A tryptophan sits amid the strands that form this site on the head-tail adaptor of Streptococcus prophage LambdaSa04, with arginines nearby and an acidic loop to one side. The binder is an antibody Fv.

Target: MKIAPLSKRVFFEKRVIVKDAIGNESSQWQQLFSRWCSCKVLLETEGTTTVMVKNIHQLRFTLRYDSSIRELDSQTTRLRFEDKFYNIKAIDSLTYPQEIILIDATEEVQYANN

Starting design: VH: QVQLQESGPGLVKPSETLSLTCTVSGFSVSSYDLHWVRQAPGKGLEWLGVIEEGGSTHYNTPFTSRLTISVDTSKNQFSLKLSSVTAADTAVYYCARDDLSPFDHWGQGTLVTVSS VL: EIVLTQSPDFQSVTPKEKVTITCRASQSVYTDLHWYQQKPDQSPKLLIKHATTLESGIPSRFSGSGSGTDFTLTINSLEAEDAATYYCQQSESLPLTFGQGTKLEIK

Predicted complex (target, then binder):
Amino acid sequence: MKIAPLSKRVFFEKRVIVKDAIGNESSQWQQLFSRWCSCKVLLETEGTTTVMVKNIHQLRFTLRYDSSIRELDSQTTRLRFEDKFYNIKAIDSLTYPQEIILIDATEEVQYANN
Amino acid sequence: QVQLQESGPGLVKPSETLSLTCTVSGFSVSSYDLHWVRQAPGKGLEWLGVIEEGGSTHYNTPFTSRLTISVDTSKNQFSLKLSSVTAADTAVYYCARDDLSPFDHWGQGTLVTVSS
Amino acid sequence: EIVLTQSPDFQSVTPKEKVTITCRASQSVYTDLHWYQQKPDQSPKLLIKHATTLESGIPSRFSGSGSGTDFTLTINSLEAEDAATYYCQQSESLPLTFGQGTKLEIK
Repeated sequence: MKIAPLSKRVFFEKRVIVKDAIGNESSQWQQLFSRWCSCKVLLETEGTTTVMVKNIHQLRFTLRYDSSIRELDSQTTRLRFEDKFYNIKAIDSLTYPQEIILIDATEEVQYANN
Repeated sequence: QVQLQESGPGLVKPSETLSLTCTVSGFSVSSYDLHWVRQAPGKGLEWLGVIEEGGSTHYNTPFTSRLTISVDTSKNQFSLKLSSVTAADTAVYYCARDDLSPFDHWGQGTLVTVSS
Repeated sequence: EIVLTQSPDFQSVTPKEKVTITCRASQSVYTDLHWYQQKPDQSPKLLIKHATTLESGIPSRFSGSGSGTDFTLTINSLEAEDAATYYCQQSESLPLTFGQGTKLEIK
């Protein structure tokens, strides 16, 4: 498979638990690193709720092989791409071993509290 | 304490190879994307290329055939080689660290003159 | 390749006045736009990252705004030490590109 030019930037963020001075816990997203990638849309669907209707994108990111990415915990790691956040659904480091990693991710849906 | 320092010859003959080294301290060359940027006298900034944390390189289009960026993790250095130089390659050359998009730290720059 | 066009190229300004410099991108860079200050014979210095975020150690008279294609750097009360050339830079897409620069001088 030919690789599209890896000319776009994707940022990896990890959810961490922080405590305040009196011991209250909250979660924060901390940036880990970024990678140059190519990206294509796999699926565009409409998500419907009682509040709003949104188009939801599923994207595939193509990256150079990197052991740091292979070892990510996809449950606590999200992507930031073009000012939107994406939840990781799959990391494929096996189809093109030691050459390419594919990451499938779905746009994070936010519901406004107005 | 983050520092970057360019070094190399200030004078290069036409058609030869310009070779520069950036020595860094306060961080590991293997932990950040590292860039070369140049500025011809009295002109603006021109991005040359990057070496990613993982070792992959990307070069600006005019330089793809002449530019090599490499890293030496044992010396905590990364390097630029630009072959077949002409007077148009006379510039101040900067190395820079990429902190998740912006260049947050720059070397002081080194002038390289290509004399015909 | 994304072209960044700054305006003005040059401005001579009285101390204490407000200065506005614009940067227009040929296509959306979202918020992946950064501002640098470069004084004569010095390396560039990061001022504003991601369009609006002030870098640590930069005076609060500097601010940035915008997203997409139109961006603004503002200096709200010019000091003599702000005489420099200012560059915008996008990091949305390779190749990375800079604006042509805006030179500020003090009257």

Binder residues are marked HC (heavy chain) or LC (light chain) and numbered sequentially along each chain; unmarked residues belong to the target. All structures and effects here are model predictions, untested by experiment.

At the start, HC E52, HC H58 and LC L94 surround the tryptophan, W36. HC D33 and HC D98 form salt bridges with R9, and HC E53 pairs with R35. This design is the first running best.

## Candidate 1: HC S101Y

Problem: Is the HC S101Y variant predicted to bind more tightly than the running best?

Solution: No, predicted binding is weaker. The CDR-H3 serine only grazes R9 and F11, and with tyrosine the complex cannot be modelled reliably. The ring may need more room than this position offers.

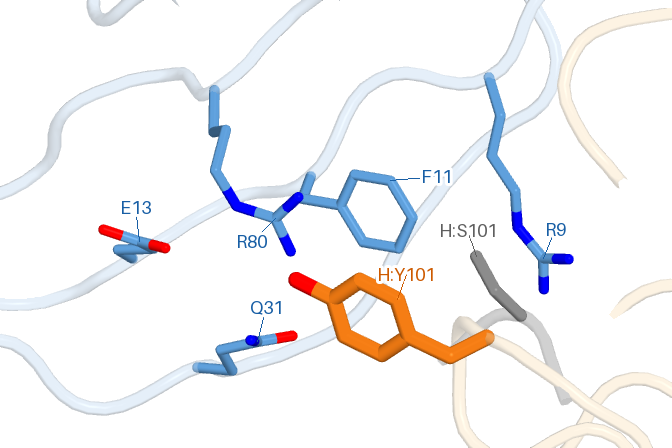
HC S101Y is overlaid on the earlier pose, with the old side chain gray, the new one orange and target R9, F11, E13, Q31 and R80 blue. These views use one predicted model apiece and draw its polar contacts as dashes; the discussion ignores those that don't recur across predictions.

## Candidate 2: HC H58V

Problem: The HC H58V variant and the running best bind about equally in the model. True or false?

Solution: False; it is predicted to bind worse. The CDR-H2 histidine rests against W36, while valine leaves the pose uncertain. A short, branched side chain probably cannot replace the ring's flat surface.

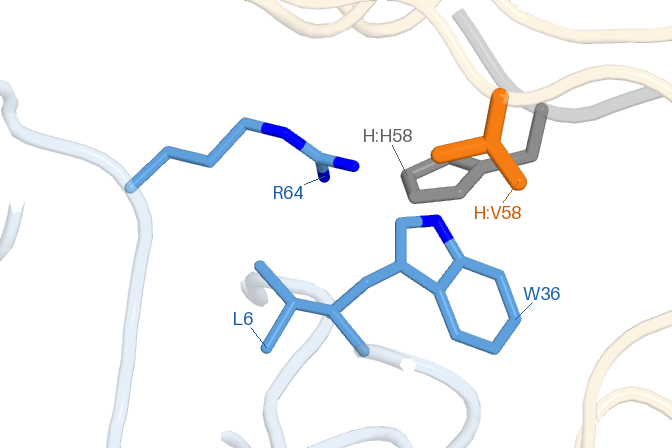
HC H58V is shown with target L6, W36 and R64.

## Candidate 3: HC H58Y

Problem: If we swap in HC H58Y, does the predicted hold on the target change?

Solution: Yes, the modelled hold improves, making this the running best. Tyrosine keeps the W36 contact and also reaches R64. Its larger ring plausibly suits both the indole and the arginine's flat guanidinium group.

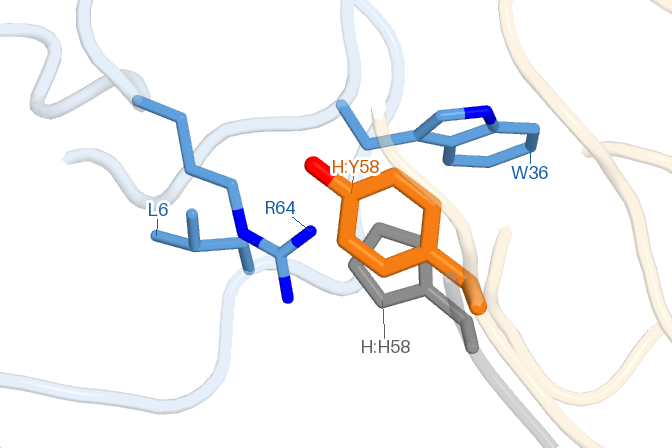
HC H58Y is shown with target L6, W36 and R64.

## Candidate 4: HC G54S

Problem: Does HC G54S tighten predicted binding?

Solution: Yes, computed binding is tighter, and the substitution is carried forward. Both residues merely brush R35 and D66, and HC T57 loses a backbone hydrogen bond to R64, so contacts do not explain the gain. Serine may steady CDR-H2, being less flexible than glycine.

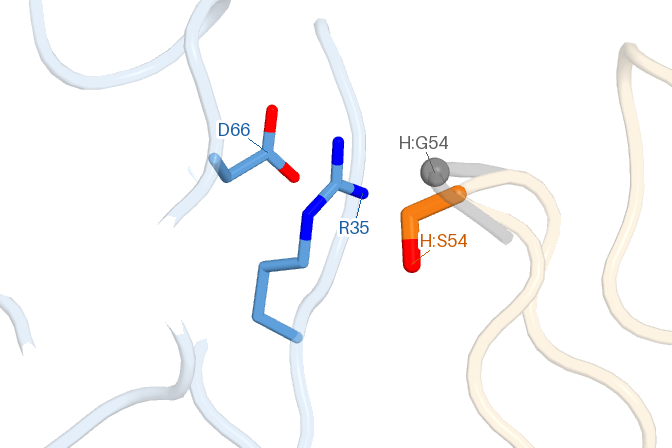
HC G54S appears beside target R35 and D66.

## Candidate 5: LC Y30K and LC S93Q

Problem: LC Y30K with LC S93Q leaves predicted binding about the same. True or false?

Solution: False; the pair is predicted to bind far worse. In CDR-L1, lysine still touches E82 but lacks tyrosine's hydrogen bond, and LC T31 loses packing and a backbone hydrogen bond with D83. Glutamine settles against K8 and HC T57 regains its bond to R64, apparently without compensating. Neither substitution can be blamed alone.

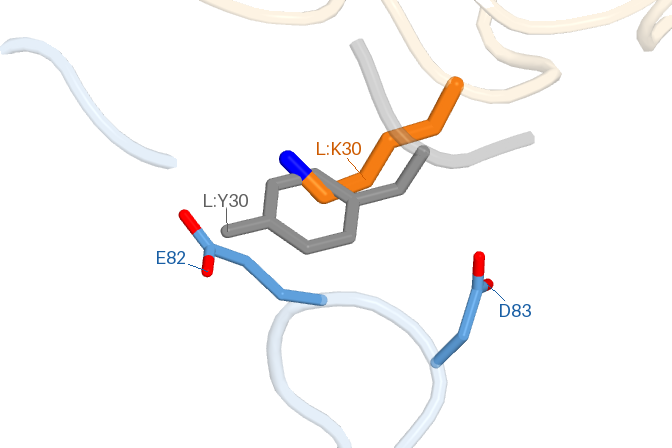
LC Y30K appears beside target E82 and D83.

## Candidate 6: HC Y58K

Problem: With HC Y58K, does the modelled binder hold on any differently?

Solution: Yes, its predicted hold is far weaker. Tyrosine lies against L6, W36 and R64 in the running best; lysine yields no dependable pose. It removes the aromatic surface and may be repelled by R64.

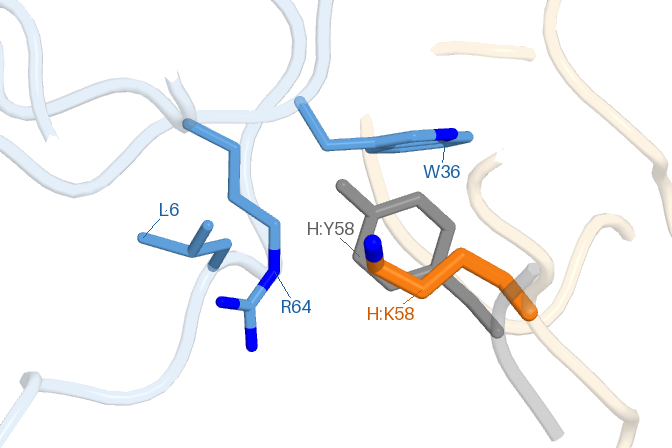
HC Y58K is shown with target L6, W36 and R64.

## Candidate 7: LC S91G and LC E92T

Problem: Is the variant with LC S91G and LC E92T expected to bind more tightly?

Solution: Yes, predicted binding is tighter, and both join the running best. The CDR-L3 glutamate bridges to K8 but also lies near acidic E82. Threonine gives up both interactions, and it and the glycine touch the target only lightly. LC D32 also no longer sits close to D83, while LC Y30 gains contact with D83 and HC L100 with F33. Reduced repulsion may explain the gain, though the credit belongs to the pair.

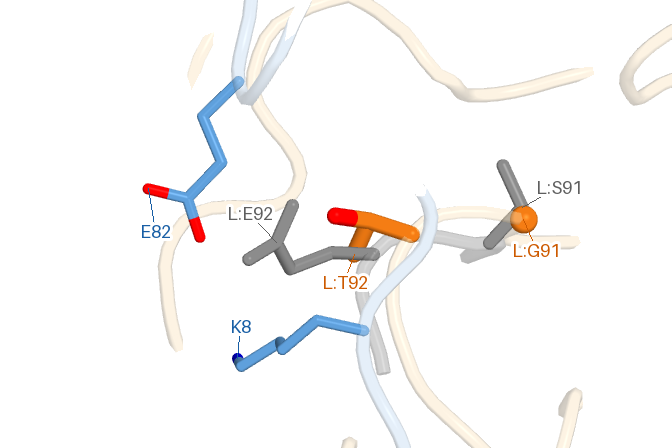
LC S91G and LC E92T appear with target K8 and E82.

## Candidate 8: HC S56D and LC L94T

Problem: HC S56D with LC L94T roughly matches the running best in predicted binding. True or false?

Solution: False; computed binding is worse. Aspartate adds a salt bridge to R64. Threonine keeps the backbone hydrogen bond to S7 and the W36 contact, but loses leucine's packing against S7. That loss may outweigh the new bridge, although the effects are not separated.

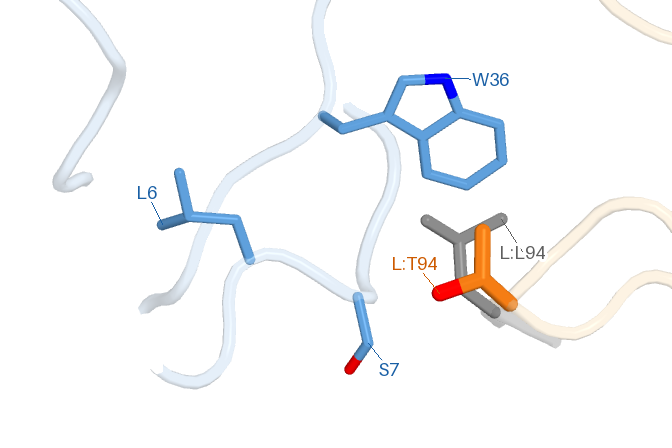
LC L94T is shown with target L6, S7 and W36.

## Candidate 9: HC E52H and HC Y58K

Problem: If we swap in HC E52H and HC Y58K, does the predicted hold change?

Solution: Yes, the modelled hold is far weaker, and no reliable pose emerges. The glutamate it removes contacts R35 and hydrogen-bonds to the W36 backbone. Since HC Y58K alone is very damaging, this says little about histidine.

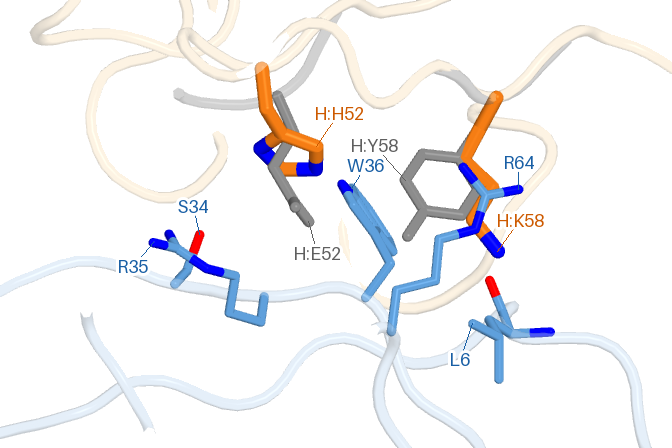
HC E52H and HC Y58K are overlaid on the earlier pose with target L6, S34, R35, W36 and R64.

## Candidate 10: HC Y58V

Problem: Does HC Y58V give tighter modelled binding than the running best?

Solution: No, predicted binding is weaker. Valine loses L6 and W36 and scarcely reaches R64, while HC E52 loses its packing against R35. As in candidate 2, a ring seems to fit better.

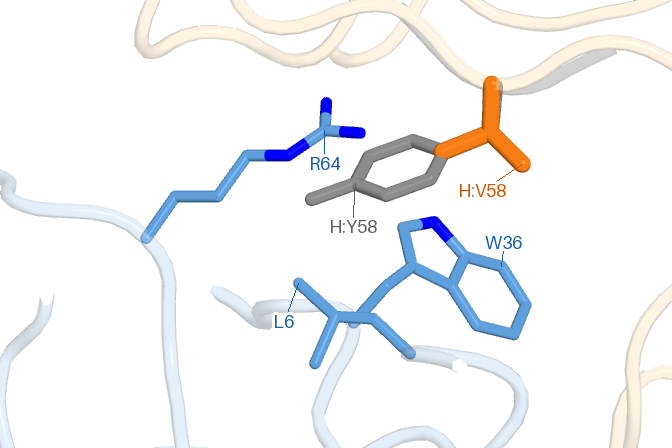
HC Y58V is shown with target L6, W36 and R64.

## Candidate 11: HC P102G

Problem: The HC P102G variant and the running best are expected to bind about equally. True or false?

Solution: True, the predictions are about equal, so proline stays. Neither residue contacts the target consistently. New hydrogen bonds, from HC D33 to S34 and between the LC T92 and R9 backbones, may be offset by LC D32 approaching D83 again.

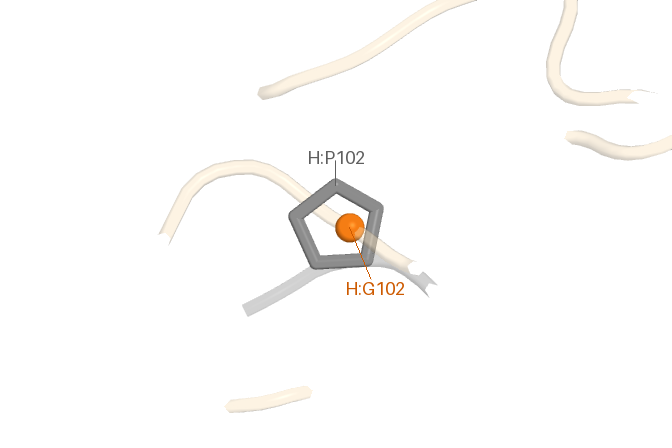
HC P102G is shown with no target residue near enough to draw.

## Candidate 12: LC L94Y

Problem: Does swapping in LC L94Y alter the modelled hold?

Solution: Yes, the predicted hold is far weaker. Leucine nestles against S7 and W36 and shares a backbone hydrogen bond with S7. The tyrosine variant cannot be placed with confidence, perhaps because its bulk disrupts this close approach.

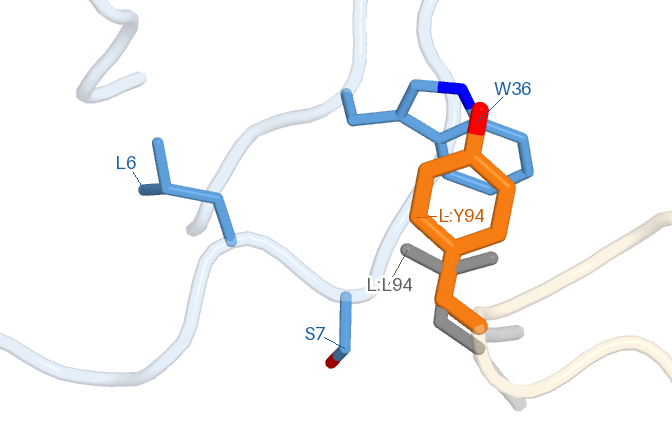
LC L94Y is overlaid on the earlier pose with target L6, S7 and W36.

## Candidate 13: HC S54Y

Problem: Is the HC S54Y variant predicted to bind more tightly?

Solution: No, computed binding is weaker. Tyrosine presses against R35 and D66, which serine only skims, but HC E52 loses its packing against R35. The ring may gain contact at a neighbour's expense.

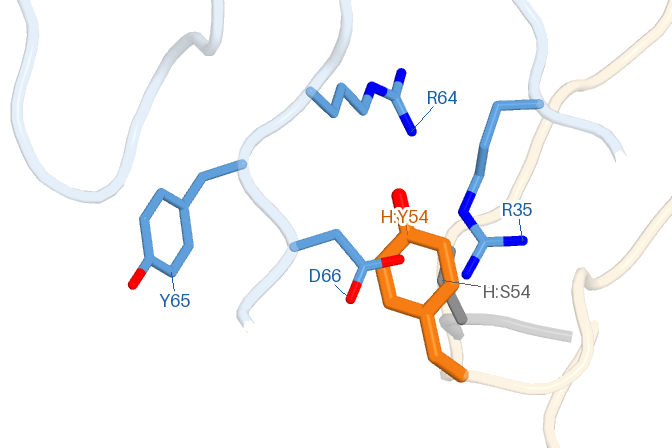
HC S54Y appears with target R35, R64, Y65 and D66.

## Candidate 14: LC Y30K and LC L94Y

Problem: LC Y30K with LC L94Y leaves modelled binding about the same. True or false?

Solution: False; predicted binding is far worse, and the pose is unresolved. The original residues touch both the acidic loop and the W36 patch. LC L94Y alone could account for the drop, so lysine's effect remains unclear.

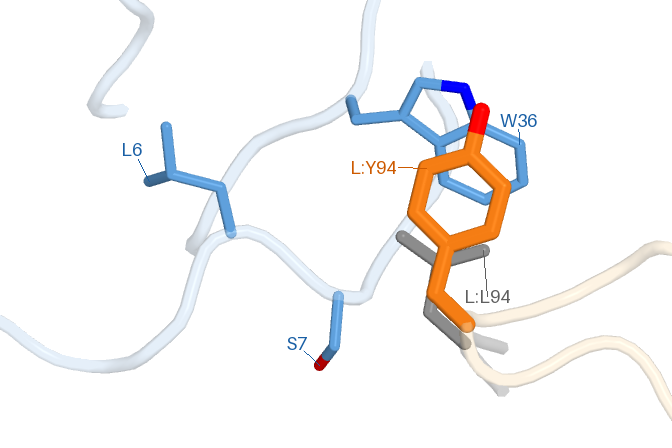
LC L94Y is overlaid on the earlier pose with target L6, S7 and W36.

## Candidate 15: HC E53Y

Problem: With HC E53Y, is the binder expected to hold on any differently?

Solution: Yes, its computed hold is far weaker. Tyrosine trades the R35 salt bridge for contact with F33. Charge pairing appears to be worth much more here than aromatic packing.

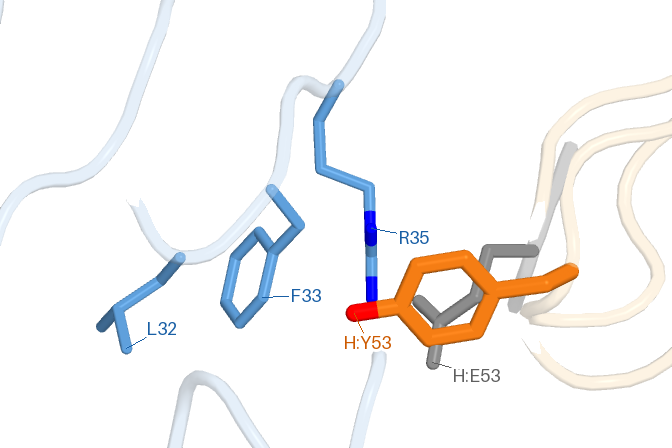
HC E53Y appears with target L32, F33 and R35.

## Candidate 16: HC D98Y

Problem: Does HC D98Y tighten predicted binding?

Solution: No, modelled binding is far weaker. The CDR-H3 aspartate forms a salt bridge with R9, which tyrosine hardly touches. Losing the charge is a likely cause, though bulk could also matter.

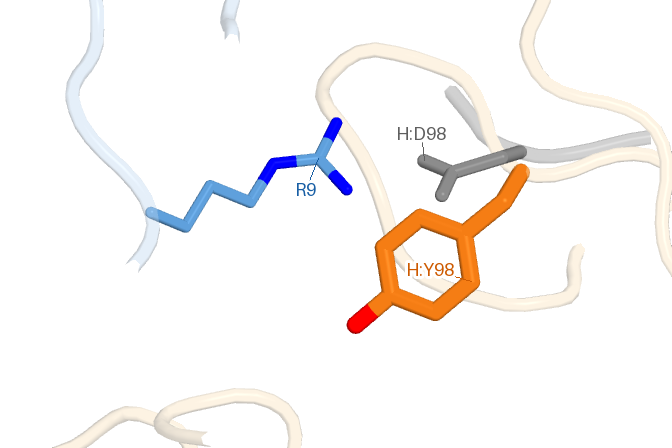
HC D98Y is shown beside target R9.

## Candidate 17: LC Y30F

Problem: The LC Y30F variant and the running best bind about equally in the model. True or false?

Solution: True, predicted binding is about equal, and tyrosine stays. Phenylalanine loses the hydrogen bond to E82 but still lies against E82 and D83, suggesting that the hydroxyl adds little.

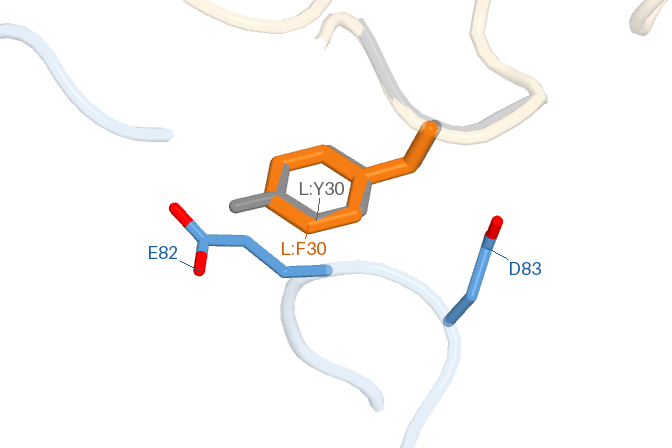
LC Y30F appears beside target E82 and D83.

## Candidate 18: HC D98G

Problem: If we swap in HC D98G, does the modelled hold change?

Solution: Yes, the predicted hold is far weaker. Glycine removes the carboxylate facing R9, and no trustworthy pose results. With both small and large replacements faring badly, the missing charge is the likely explanation.

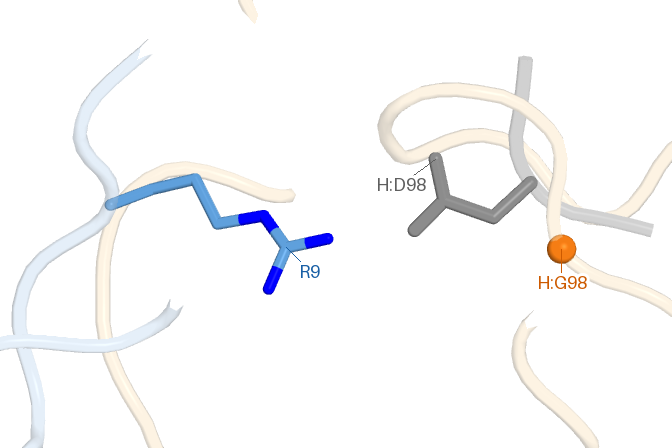
HC D98G is shown beside target R9.

## What the predictions favor

The best design overall carries HC G54S, HC H58Y, LC S91G and LC E92T. It is predicted to bind far better than the start, with a confidently modelled interface.

Final design: VH: QVQLQESGPGLVKPSETLSLTCTVSGFSVSSYDLHWVRQAPGKGLEWLGVIEESGSTYYNTPFTSRLTISVDTSKNQFSLKLSSVTAADTAVYYCARDDLSPFDHWGQGTLVTVSS VL: EIVLTQSPDFQSVTPKEKVTITCRASQSVYTDLHWYQQKPDQSPKLLIKHATTLESGIPSRFSGSGSGTDFTLTINSLEAEDAATYYCQQGTSLPLTFGQGTKLEIK

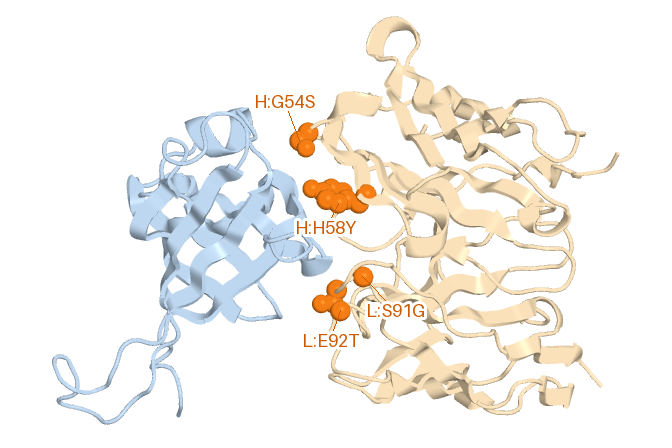
The final complex shows the target in pale blue, the binder in pale orange and side chains changed from the start as orange spheres.

The predictions favor acids facing R9 and R35, particularly HC D98 and HC E53. Around W36, they favor an aromatic ring at HC 58, with tyrosine the best tried, and a medium-sized aliphatic side chain such as leucine at LC 94. A small serine suits HC 54, and tyrosine or phenylalanine serves at LC 30. Near E82 and D83, less negative charge appears helpful, on the evidence of a paired substitution.

They disfavor removing the salt bridges of HC D98 or HC E53, placing valine or lysine at HC 58, and introducing bulky tyrosine at HC 54, HC 101 or LC 94.